Designing a minibinder against a DUF1638 protein from Desulfomicrobium

An aspartate marks this site on the Desulfomicrobium DUF1638 domain-containing protein, a negative charge in a loop beside greasy helical surfaces. Every structure and effect here comes from a prediction, with no binding measured.

Target: MKDILAITCGIFQAEMEQLAPRFPRMHFVFADSMLHMRPNLLQNRIDDVLAAHPRGKTLFIYGDCTPRIVELSRQQGYAKTAGINCCEIVLGREDYRRLRRAGAFFFLPEWTLRWRDVFERELGFAGVRGAGEMLREVHSHFIYLDTGVMPVPSALLDEISRELEMPMTVLTLGLGRLEHNVANAQEMLDAQ

Starting minibinder: MDLDLDFEDEDGNYSDLELFYFSKIKEQLKDKSKKIAEKIIKYAKKSLKKKGVEFLFFFVQFI

Folding the sequences together gives this model.
């Protein structure tokens, strides 16, 4: 019986489809990745999903993406994965903080495929050069987070590194920390 | 790092949604030097006026 509604960011769709057999109680509903959604649209989507799936337990596999998610996650019958954003969720807090302090900017598999649209269209920079200039003020290097759900797109990563003028490394990460964080959120939900 | 966001400036108040994202930006900047963090906050405030709250949504992920 799937007694948990798992509302999941589309950034994690491939990862959670691989992990789904490990969470047989969860019915996964994927929203579009945050690259294609506005905050108000995301909040409306969540409300629509909740209305269409009246269950006693709901889990958000999301960062702190909107006030609606954060406030709901504190209520009886709700929980969310720990982490401010998708990168912290997949890395865990310690490595996320350590690597950020060292100057890292992170790429996840899903949005890496559409990186140019992210920087130009969604973030509104005046082209890739403008994005690169801003990135270099705050960060020193890129880390691609290899979750193992697709082959590492080495040619694309080289292109990104060249165009944004920042070195790129690949971190072999897998799904273990994501799985652990989802399991912890399920435990929190059950302990209510 | 203690970053004071002045939400009571002369030109107006931030909405609840804007304050939410500024608090997340502040959290992301705890690991940065004060000088870098102040520069980022100033940029975010300027960009909010030009681009709207959707910028802040994605900017939290960016930094």

Changes are always to the binder, and the residues it touches are the target's. The starting design is the current lead until a variant beats it.

Q61G+F62L alters binder helix 4, where Gln61 rests on target Met34 and Phe62 sits among Phe105, Phe119, Leu123, Phe125 and Leu135. Predicted binding is essentially unchanged. Gly61 makes little contact, while Leu62 meets Phe105, Met134 and Leu135, so a smaller hydrophobe seems adequate.

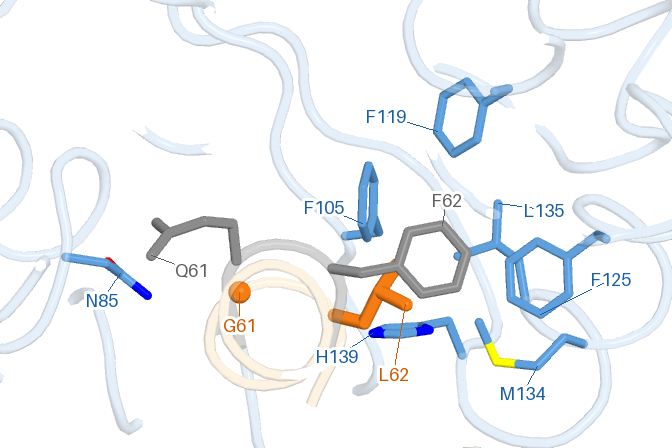
Q61G+F62L near target Phe105 and Leu135, with old side chains gray, new ones orange and target residues blue. Dashes in these pictures mark polar contacts in a single prediction; the text follows the consensus of the predictions, so the two can differ.

In D31V+F55W, Asp31 starts out grazing Arg97 and Arg101, and Phe55 grazing Leu123. The modelled interaction stays about level. Val31 lies against Arg97 and Arg100, and Trp55 hydrogen-bonds to the Leu123 backbone, but contacts lost elsewhere may offset this.

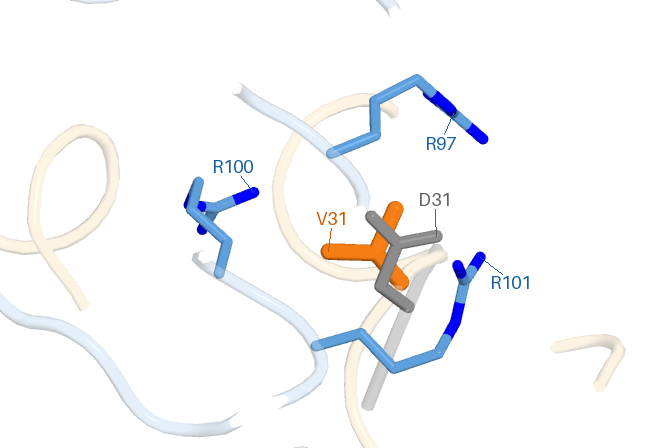
D31V with target Arg97, Arg100 and Arg101.

I40E+V60A replaces Ile40, which leans on Val138, and Val60, which brushes Asn85. The complex is predicted to be about as stable. Glu40 still reaches Val138 and Ala60 has no lasting partner, suggesting two forgiving positions.

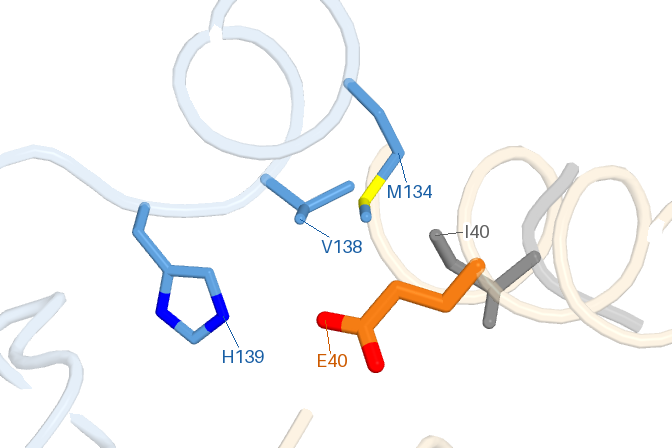
I40E beside target Met134, Val138 and His139.

F20R+I63M takes Phe20 from its seat on Asp64, Thr66, Pro67 and Val70, and changes Ile63, whose backbone bonds to Arg100. This variant is far less likely to bind, by the model. No reliable pose emerges. Arginine might seem suited to Asp64, but is probably a poor substitute for a ring lying over proline and valine.

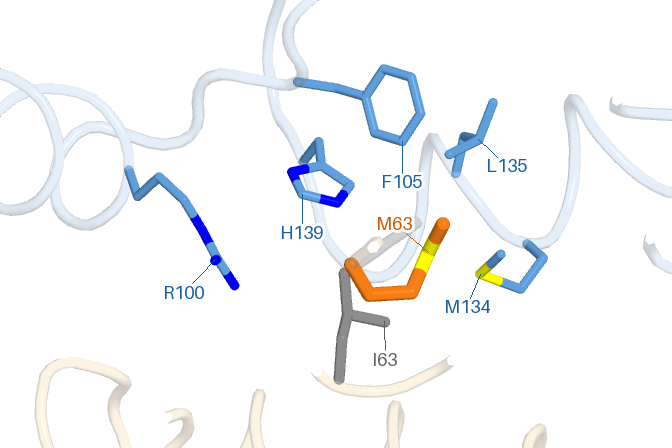
I63M with target Arg100, Phe105 and His139.

L17Y+F20M changes both binder residues that cover Pro67. Predicted binding is reduced. Tyr17 and Met20 each retain the proline, but position 20 loses Asp64, Thr66 and Val70, and binder Tyr21 leaves target Pro39. Thinner coverage of the loop is a plausible cause.

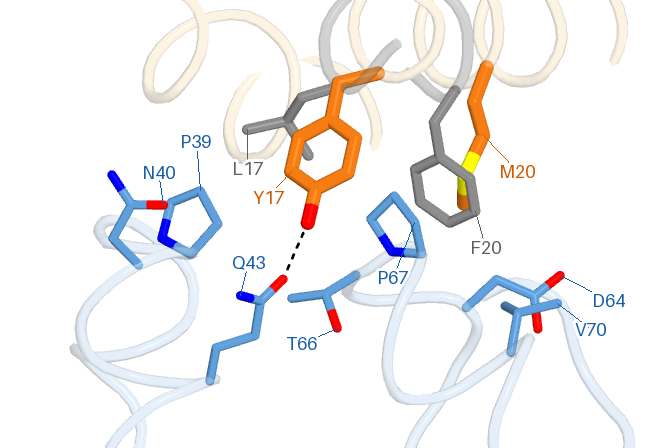
L17Y+F20M around target Asp64, Thr66, Pro67 and Val70.

With F20K+I63L, the ring on the Asp64 loop becomes lysine, and the terminal residue bonded to Arg100 becomes leucine. The pair is predicted to destabilize the complex severely. The binder has no convincing placement, and a positive charge at 20 is again the suspect, though not tested alone.

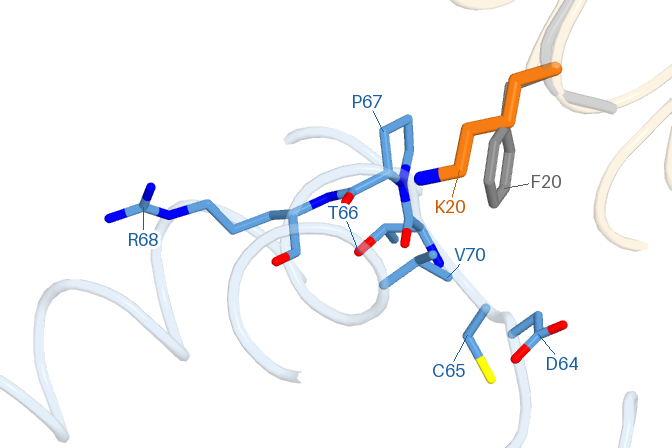
F20K laid onto the earlier design's pose, near target Asp64 and Pro67.

F20K+F58R combines that replacement of the loop-covering ring with one at Phe58, which touches target Met34, Leu35, Glu122 and Leu123. The modelled interaction gets much weaker, leaving no trustworthy pose. Both changes put charge against largely nonpolar surfaces, so either could be responsible.

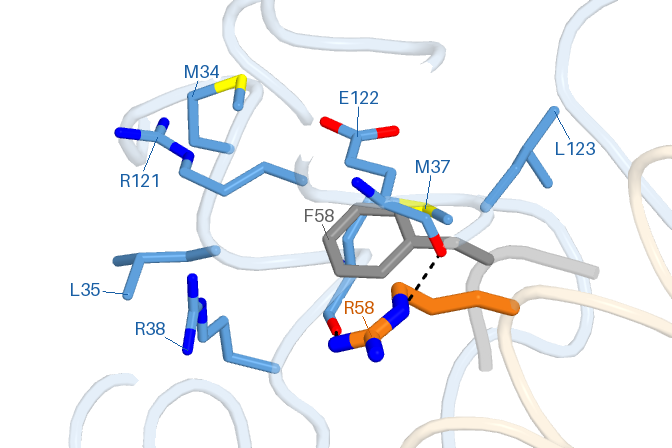
F58R among target Met34, Leu35, Glu122 and Leu123.

F57V+V60P shrinks Phe57, which lies on target Met34, Pro39 and Cys65, and replaces Val60 at the fringe near Asn85. By the model, binding is about as likely as before. Val57 touches target His36 and Pro39, apparently enough, and Pro60 remains peripheral.

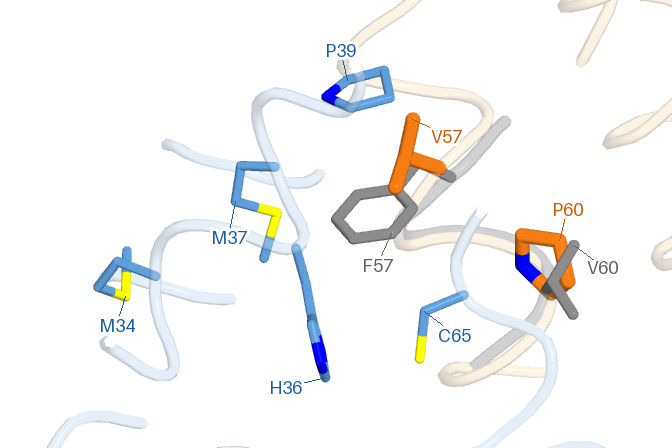
F57V+V60P with target His36, Pro39 and Cys65.

In Q28L+Y43I, the outgoing Gln28 touches Ile84 and hydrogen-bonds to Tyr96 and Arg100, while Tyr43 rests on Met134. Predicted binding is improved, and this becomes the current lead. Leu28 gives up the Tyr96 bond but fits against Ile84, Tyr96 and Arg100, keeping its backbone bond to the arginine. Ile43 retains Met134. Better nonpolar packing at 28 may explain the gain, although the changes are not separated.

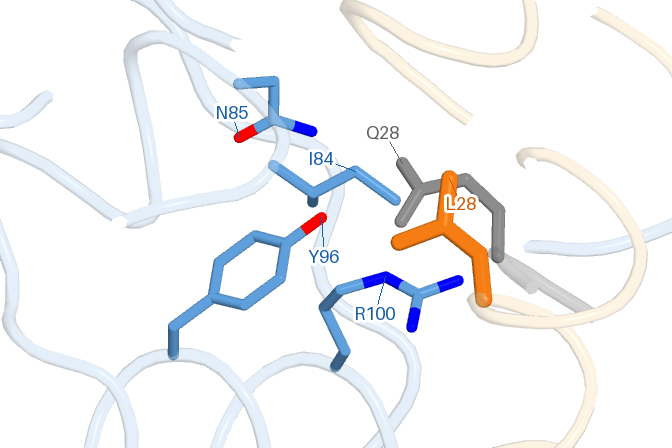
Q28L with target Ile84, Tyr96 and Arg100.

K32L+F59I replaces Lys32, which bonds to the Arg100 backbone but sits near that residue's positive charge, and Phe59, now without a steady partner. The modelled interaction gets stronger, so both changes are carried forward. Leu32 lies along Arg100 and Arg101, and Ile59 makes no lasting contact. Arginine has a greasy stem, which leucine can probably exploit without lysine's repulsion.

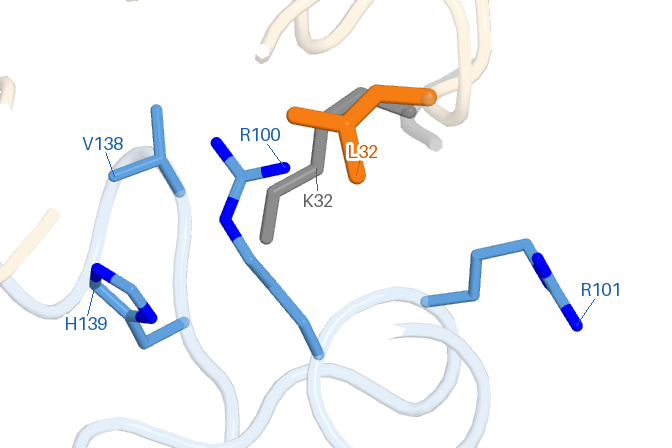
K32L beside target Arg100 and Arg101.

L28Y+D31Q changes Leu28, nestled against Ile84, Tyr96 and Arg100, and Asp31, which now touches Arg101 and forms a salt bridge with Arg97. Predicted binding is sharply reduced, and the pose is no longer dependable. Tyrosine may crowd the site, and glutamine cannot form the salt bridge. Valine was tolerated at 31 earlier, but in a different background.

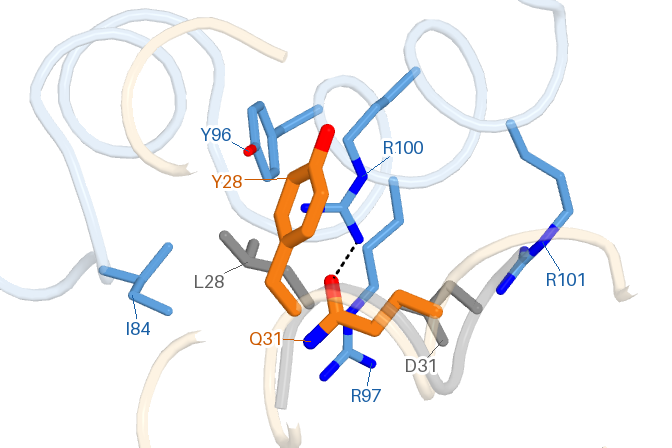
L28Y+D31Q among target Ile84, Tyr96, Arg97 and Arg100.

F20Y+I63M adds a hydroxyl to the ring on the Asp64 loop and replaces Ile63, now against Phe105 and His139. The modelled interaction hardly changes, and the current lead stands. Tyr20 covers Thr66 and Pro67 and bonds to the Asp64 backbone, while Met63 keeps His139. Tolerance of methionine here points toward Arg20 as the earlier problem.

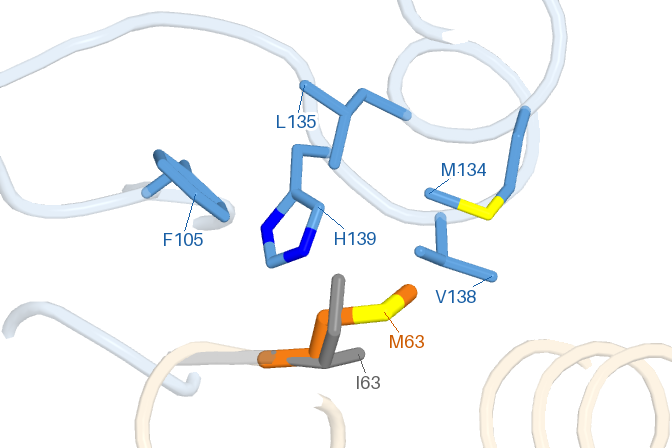
I63M near target Phe105 and His139.

F20Y+S47G pairs the same change over Pro67 with one at Ser47, which has no regular contact. This is predicted to stabilize the complex and becomes the current lead. Tyr20 now bonds to the backbones of both Asp64 and Thr66, and binder Lys51 to that of Glu122. Gly47 has no steady partner. Since F20Y brought no gain alongside I63M, tyrosine cannot take sole credit, and the contacts leave glycine's role unexplained.

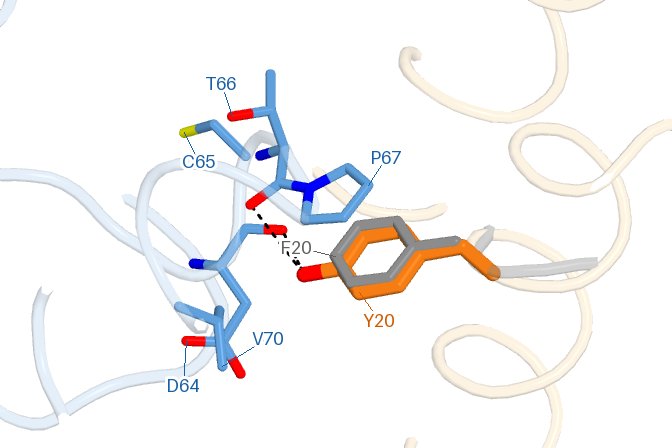
F20Y with target Asp64, Thr66 and Pro67.

E54Q+F62Y changes Glu54, which skims target Met37 and Pro39, and Phe62, now against Phe105 and Trp111. Predicted binding stays much the same, so neither is kept. Tyr62 preserves both aromatic partners. Gln54 bonds to the Glu122 backbone as binder Lys51 lets go, perhaps an even trade.

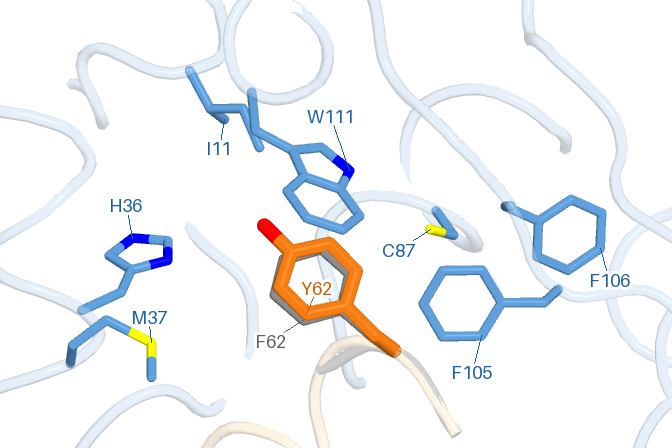
F62Y beside target Phe105 and Trp111.

Y20M+F58Q replaces Tyr20, bonded to the Asp64 loop, and Phe58, set among target Met37, Phe105, Val118, Phe119 and Leu123. The variant is much less likely to bind, by the model. The binder shifts, Met20 only grazes Val70, and Gln58 holds just target Met37 and the Glu122 backbone. Losing both rings probably loosens two anchors at once.

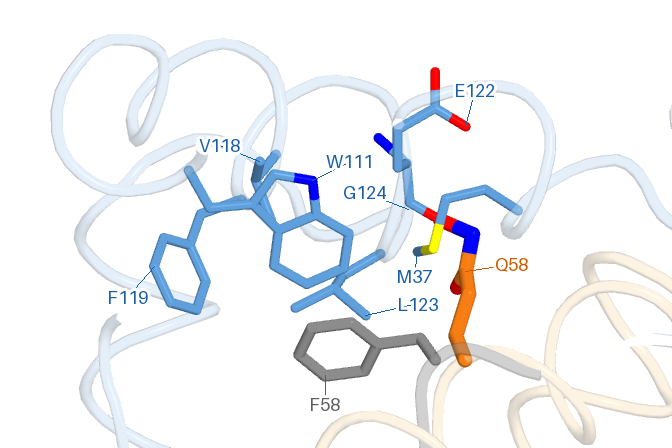
F58Q among target Met37, Phe119, Glu122 and Leu123.

The best design carries F20Y+Q28L+K32L+Y43I+S47G+F59I. It has a confidently modelled interface and is far more likely to bind than the start, by the model.

Final sequence: MDLDLDFEDEDGNYSDLELYYFSKIKELLKDLSKKIAEKIIKIAKKGLKKKGVEFLFFIVQFI

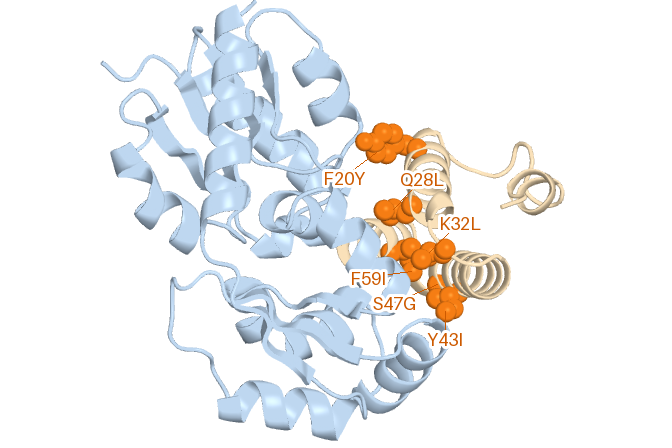
The final complex, with the target pale blue, the binder pale orange and changed side chains as orange spheres.

The predictions favor an aromatic ring at binder position 20, over target Thr66 and Pro67, with tyrosine able to bond to the loop backbone. Binder Tyr21 and Lys24, never varied, support it, the lysine pairing with Asp64. Leucines at 28 and 32 suit the surface formed by Ile84, Tyr96, Arg100 and Arg101, with binder Asp31 bridging to Arg97. On the hydrophobic patch around target Phe105, the model favors keeping binder Phe58, while 62 accepts leucine or tyrosine. Isoleucine at 43 covers Met134, and 40, 57 and 60 look tolerant. The predictions argue against positive charge or methionine at 20, polar residues at 58, and tyrosine at 28 together with loss of Asp31, though each of these warnings rests on paired changes.